The target was a transcription regulator AsnC/Lrp ligand binding domain-containing protein from unclassified Candidatus Bathyarchaeota.

Target sequence: MDKALVLLTLEPTSERKVMDKLLTLKGVVEAHFLYGPYDAYVMIEAQTSSAIQELVIEKIRRIEGIGSTMTCFIAD

Starting nanobody, numbered sequentially along the chain: QLQLQESGPGLVKPSETLSLTCTVSGGSISPDYSYWGWIRQPPGKGLEWIGHIFANGRAYYNPSLENRVTISVDTSKNQFSLKLSSVTAADTAVYYCARYDLDNDAYDHRGQGTLVTVSS

Structure prediction before any mutation:
Amino acid sequence: MDKALVLLTLEPTSERKVMDKLLTLKGVVEAHFLYGPYDAYVMIEAQTSSAIQELVIEKIRRIEGIGSTMTCFIAD
Amino acid sequence: QLQLQESGPGLVKPSETLSLTCTVSGGSISPDYSYWGWIRQPPGKGLEWIGHIFANGRAYYNPSLENRVTISVDTSKNQFSLKLSSVTAADTAVYYCARYDLDNDAYDHRGQGTLVTVSS
Repeated sequence: MDKALVLLTLEPTSERKVMDKLLTLKGVVEAHFLYGPYDAYVMIEAQTSSAIQELVIEKIRRIEGIGSTMTCFIAD
Repeated sequence: QLQLQESGPGLVKPSETLSLTCTVSGGSISPDYSYWGWIRQPPGKGLEWIGHIFANGRAYYNPSLENRVTISVDTSKNQFSLKLSSVTAADTAVYYCARYDLDNDAYDHRGQGTLVTVSS
């Protein structure tokens, strides 16, 4: 199991809907709103790092209302 | 075709725990952009949202019930459940399980409903 932390910026009018959509995705372990330079994080896991990249690119980034993402792969 | 079916005892004694299961068939409990809810309708009254759960186990509850309610999901059985503790006659209602579709902002599938009566 590979894991990653994804930091997100969110459009102000879409925050709850984006969060709800994130929480429905297979591989999303948890997600929370943040105070600070990012508006939310999501913790994801998958069998391989390529599956993590696919989840980020093909599912997470495709959700309307996400501005930017930063993916931090978990070393341990 | 996706179907939802409530099951559980139709009669519960006061102070005991109401326990219901929703079995999802014809589709997965883990589809993208959906979550799963419990709703009830007391006799002669409107619908009341009890709570909902995501396939990953995160649940949200009506604040008026949150001290007594637990919703859980078992993705391996394609089921989710409701437990409501310390019931009284006020908890007598038809209970429905339902799927919420986040793309359409609507409940798009609902069970037939099951009457639960709280009586001694």

All structures and binding outcomes described here were computed, not measured.

For the first mutant, Y33R, the prediction was weaker binding than for the starting design. The binder's Tyr33, in CDR1, had rested against target Lys21, Leu25 and Ile63 and made a backbone hydrogen bond to Thr24. With arginine there, the complex could not be modelled reliably. A positive charge presumably made a poor substitute for a ring lying among aliphatic side chains and beside a lysine.

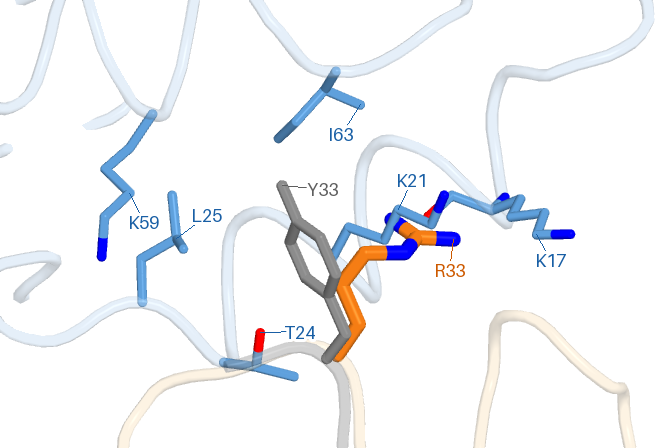
Y33R laid onto the earlier pose, with the old side chain gray, the new one orange, and target residues including Lys21, Leu25 and Ile63 blue. In every panel, a dashed line is a polar contact in that particular model; the text goes by what most predictions agree on, which may be fewer bonds.

The binder bearing L102E was predicted to engage the target less tightly than the start, still the running best. Leu102, in CDR3, had lain against target Asp20 and Lys21, with a backbone hydrogen bond to Lys17. The mutant had no dependable pose, but glutamate would have traded a nonpolar contact for a negative charge near Asp20.

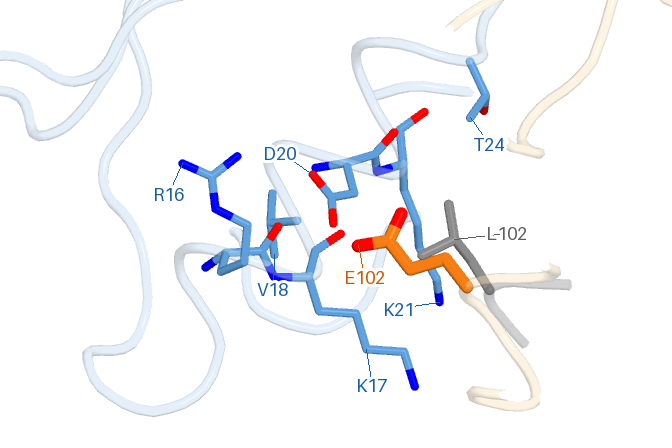
L102E laid onto the earlier pose, near target Lys17, Asp20 and Lys21.

With the P31E mutation, the modelled interaction was strongly favoured, and this mutant became the running best. Proline and glutamate at this CDR1 position both only grazed target Thr24, so the contacts did not explain the gain. Releasing proline's backbone constraint may have helped the loop, or the added negative charge may have suited this lysine-rich face. Every later mutant carried Glu31.

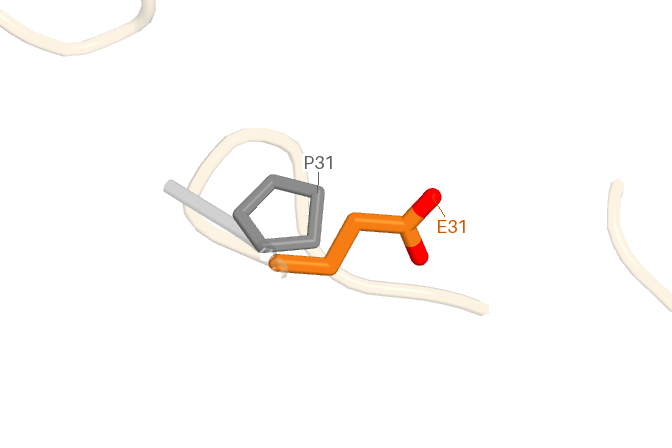
P31E, with no target residue close enough to be drawn.

The L102F mutant was expected to bind far less strongly than the running best. Leucine's fit against target Asp20 and Lys21 gave way to an uncertain placement of the binder. Since phenylalanine is also hydrophobic, nonpolar character alone seemed insufficient, and the ring may have been too large or the wrong shape.

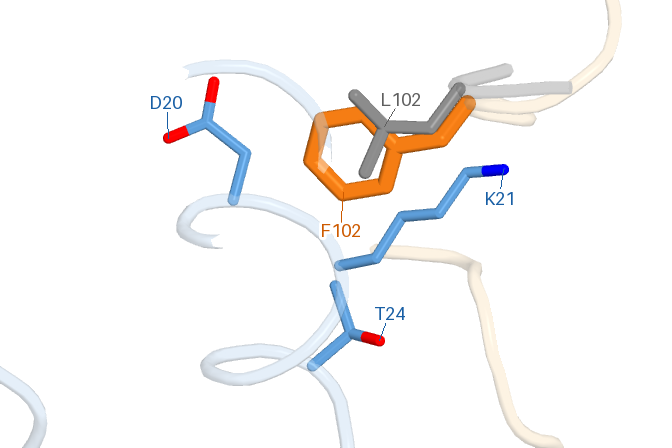
L102F beside target Asp20, Lys21 and Thr24.

The computed affinity conferred by S34G trailed that of the running best by a wide margin. Ser34, in CDR1, had only brushed target Thr24, yet the mutant yielded no convincing complex. So slight a contact did not account for the loss, though glycine may have made the loop too flexible.

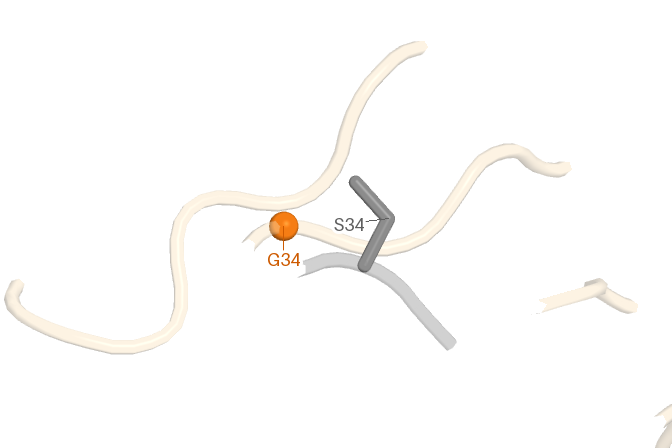
S34G, with no target residue near enough to show.

For Y33P, predicted binding was greatly weakened relative to the running best. The mutation removed the ring that had covered target Lys21, Leu25 and Ile63, and no trustworthy pose emerged. Proline also restricts the backbone and lacks an amide hydrogen, so it may have disturbed the hydrogen bond to target Thr24.

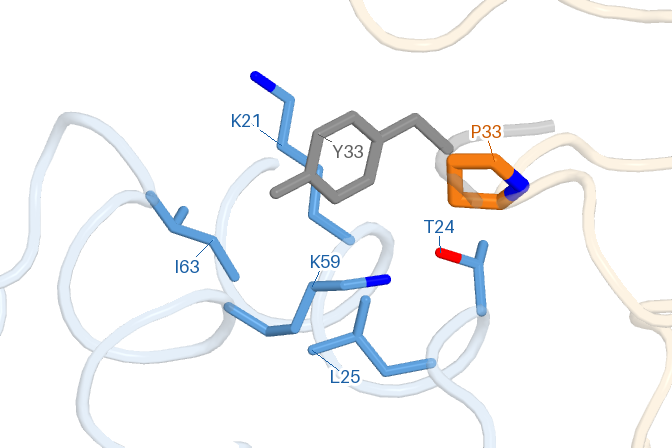
Y33P laid onto the earlier pose, with target Lys21, Thr24, Leu25 and Ile63.

The binder bearing L102Y was modelled as engaging the target much less tightly than the running best did. Where leucine had sat against target Asp20 and Lys21, tyrosine found no well-defined arrangement. Its hydroxyl offered no apparent rescue over phenylalanine, which suggested again that an aromatic ring fitted this spot poorly.

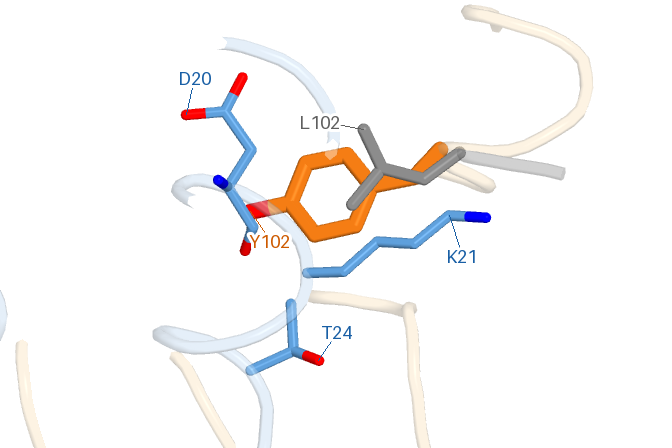
L102Y beside target Asp20, Lys21 and Thr24.

With D103G, interaction with the target was predicted to be heavily disfavoured. Asp103, in CDR3, had formed a salt bridge with target Lys21, and the mutant could not be placed with confidence. Losing that charge pair was the simplest explanation, although glycine could also have loosened the loop next to the binder's Leu102.

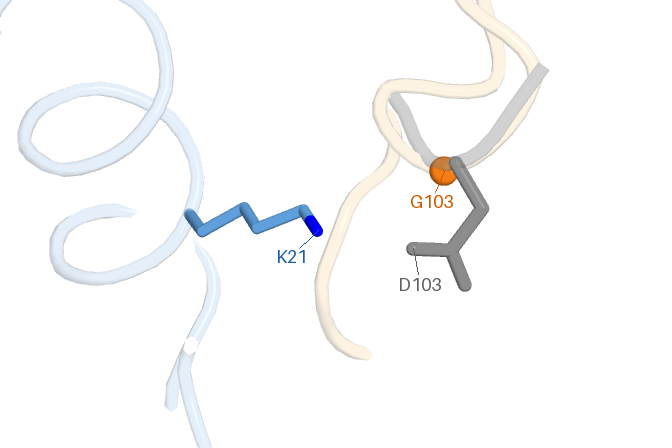
D103G laid onto the earlier pose, with target Lys21.

The N56L mutant probably bound far less strongly, according to the prediction. Asn56, in CDR2, had made only glancing contact with target Leu23 and Val28, and the leucine version gave no reliable structure for comparison. Those contacts explained little, but a small polar amide can sit near exposed backbone groups that leucine cannot hydrogen-bond to.

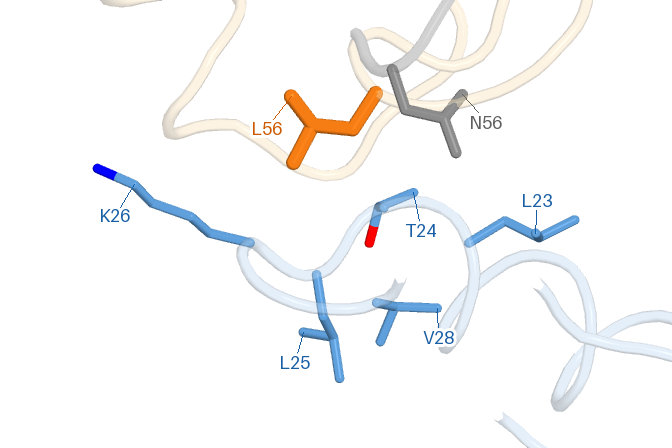
N56L laid onto the earlier pose, near target Leu23, Thr24 and Val28.

The predicted affinity conferred by Y33G fell short of that of the running best. Glycine kept the backbone hydrogen bond to target Thr24 but gave up the packing against Lys21, Leu25 and Ile63. Elsewhere, the binder's Asp32 and Arg58 gained hydrogen bonds to the backbone of target Lys26 and Ala31, respectively. These apparently could not make up for the missing ring.

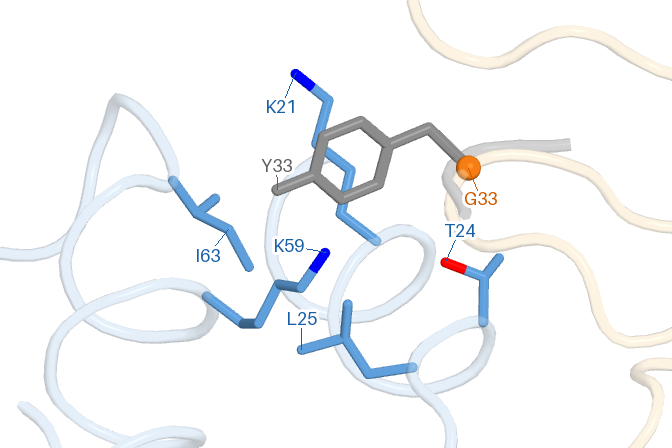
Y33G with target Lys21, Thr24, Leu25 and Ile63.

For Y60R, computed binding was essentially unchanged relative to the running best, and the mutation was not kept. Tyr60, in CDR2, had skimmed target Arg16 and Leu23. The new arginine formed a salt bridge with target Asp20 but also came close to the positive charge of Arg16, so attraction and repulsion may have roughly cancelled.

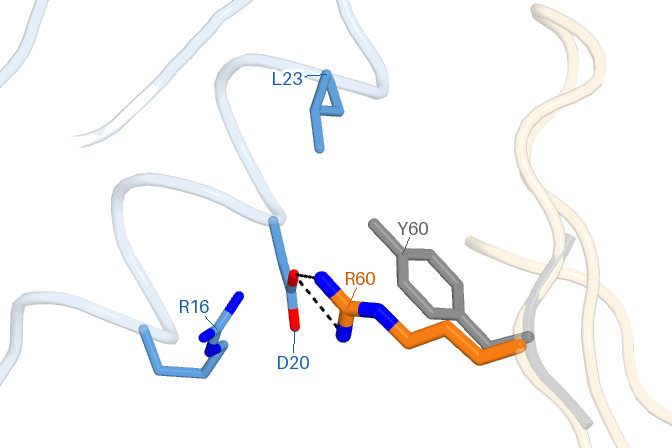
Y60R with target Arg16, Asp20 and Leu23.

The binder bearing L102E, this time alongside Glu31, was predicted to engage the target far less tightly than the running best did. Once more, no credible pose replaced leucine's contacts with target Lys17, Asp20 and Lys21. The nearby lysines might seem to invite an acid, but lost packing and repulsion from Asp20 plausibly mattered more in both backgrounds.

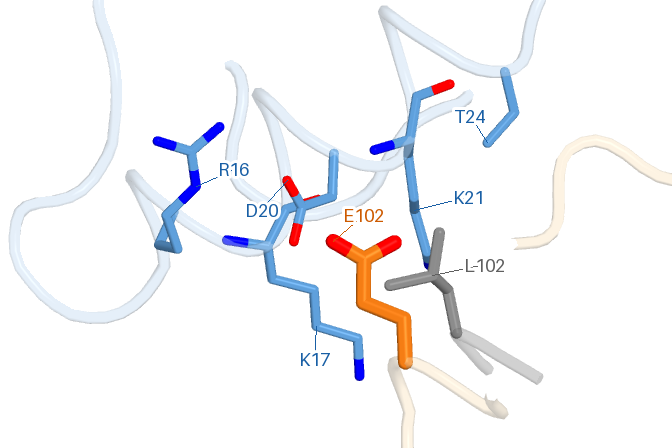
L102E laid onto the earlier pose, among target Lys17, Asp20, Lys21 and Thr24.

With F54L, the modelled interaction was disfavoured. Phe54, in CDR2, had spanned Asp20, Leu23 and Thr24 on the target helix, whereas leucine reached only Leu23 and Thr24. The binder's Tyr35 picked up packing against Thr24, and its Asn56 and Arg58 gained hydrogen bonds to the backbone of target Leu23 and Val29, respectively. The broad ring seemed to be worth more than these adjustments.

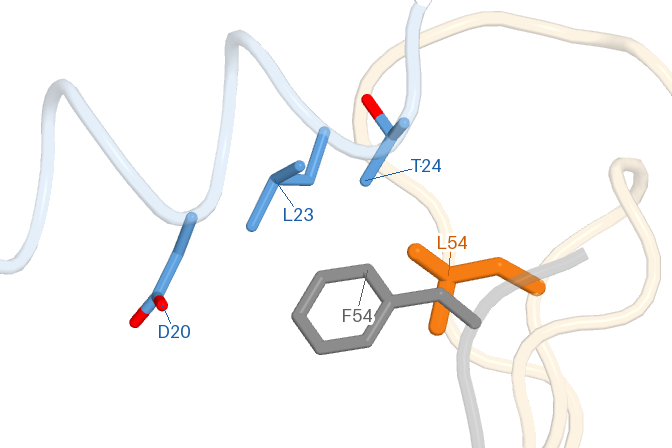
F54L against target Asp20, Leu23 and Thr24.

The Y33S mutant was expected to bind much less strongly than the running best. Serine retained a hydroxyl but was presumably too short to reproduce tyrosine's packing against target Lys21, Leu25 and Ile63. With the bound geometry unresolved, the contacts could not say why it fared worse than glycine.

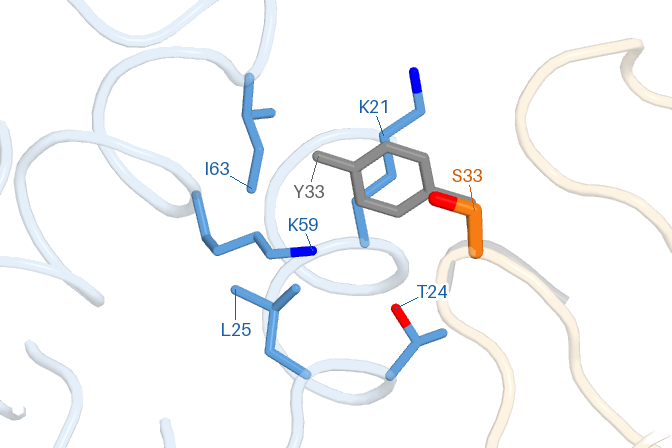
Y33S with target Lys21, Leu25 and Ile63.

The computed affinity conferred by Y33T lagged far behind that of the running best. Again the model did not settle on a pose. Threonine's extra methyl group was evidently no replacement for the ring over target Lys21, Leu25 and Ile63, consistent with every substitution tried here having sacrificed a useful aromatic surface.

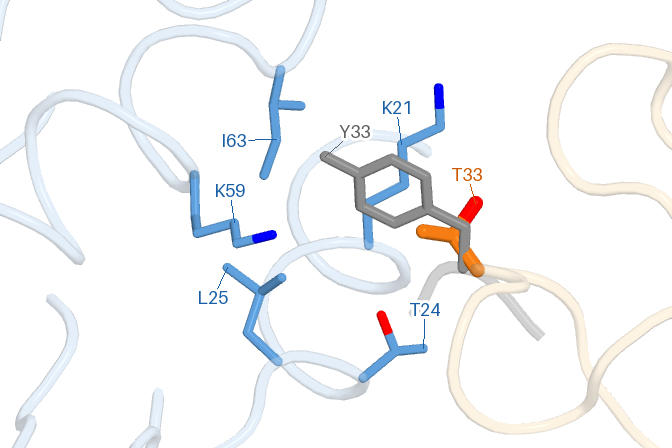
Y33T with target Lys21, Leu25 and Ile63.

For R58I, predicted binding improved, and this mutant became the running best. Arg58, in CDR2, had lightly touched target Leu23, Ala31 and His32, while isoleucine made similarly light contact with Leu23 and the strand residues Val29 and Glu30. The clearer change was at the binder's Asn56, which gained hydrogen bonds to the backbone of target Leu23 and Val28. The benefit may therefore have been indirect, with a shorter, uncharged side chain letting the loop seat better.

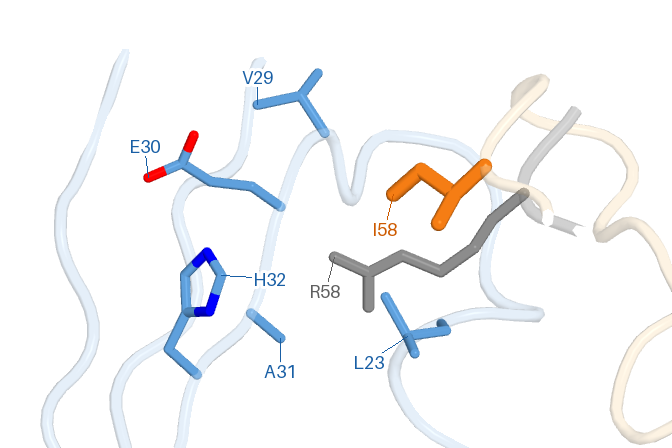
R58I with target Leu23, Val29, Glu30, Ala31 and His32.

The binder bearing D32R was predicted to engage the target less tightly than the new running best did. Asp32, in CDR1, had leaned on target Leu25 and formed a salt bridge with Lys59. Arginine preserved the Leu25 contact but lost the bridge, which pointed to the negative charge as the useful feature.

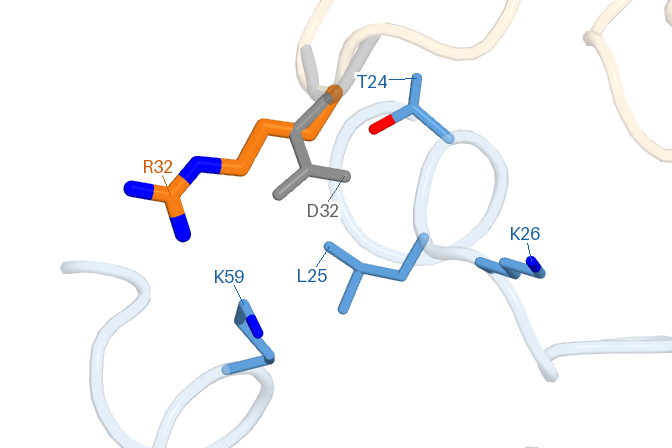
D32R with target Thr24, Leu25, Lys26 and Lys59.

The best design overall carried P31E and R58I. It was predicted to bind far better than the start, although its interface was modelled with only moderate confidence.

Final sequence: QLQLQESGPGLVKPSETLSLTCTVSGGSISEDYSYWGWIRQPPGKGLEWIGHIFANGIAYYNPSLENRVTISVDTSKNQFSLKLSSVTAADTAVYYCARYDLDNDAYDHRGQGTLVTVSS

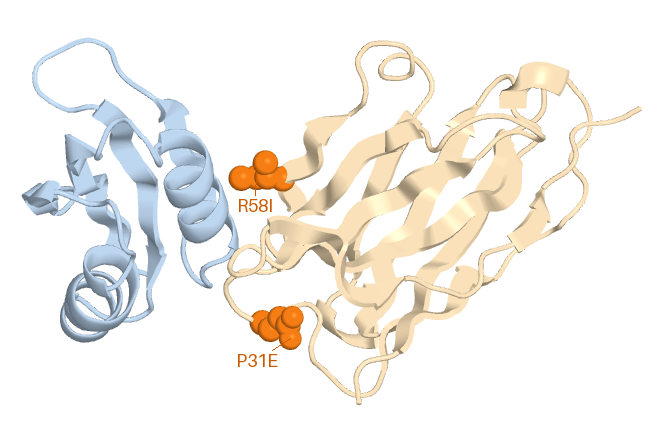
The whole final complex, with the target pale blue, the binder pale orange, and the side chains changed by P31E and R58I as orange spheres.

Taken together, the predictions favoured a binder that covered the target helix from Lys17 to Thr24 with well-fitted hydrophobic side chains and met the surrounding lysines with acids. In the final model, the binder's Tyr33 lay against target Lys21 and Ile63, Phe54 against Asp20, Leu23 and Thr24, and Leu102 against Asp20 and Lys21. Aromatic rings were preferred at 33 and 54, and leucine at 102. The binder's Asp32, Asp103 and Asp105 paired with target Lys59, Lys21 and Lys17, respectively, and its Tyr35 rested on target Asp20, though positions 35 and 105 were never varied.

Around that core, the predictions favoured glutamate over proline at binder position 31, serine over glycine at 34, isoleucine over arginine at 58, and an asparagine at 56 able to hydrogen-bond to the target backbone. They argued against small residues, proline or arginine at 33, aromatic rings or glutamate at 102, leucine at 54 or 56, and giving up the acids at 32 and 103 that faced the target's lysines.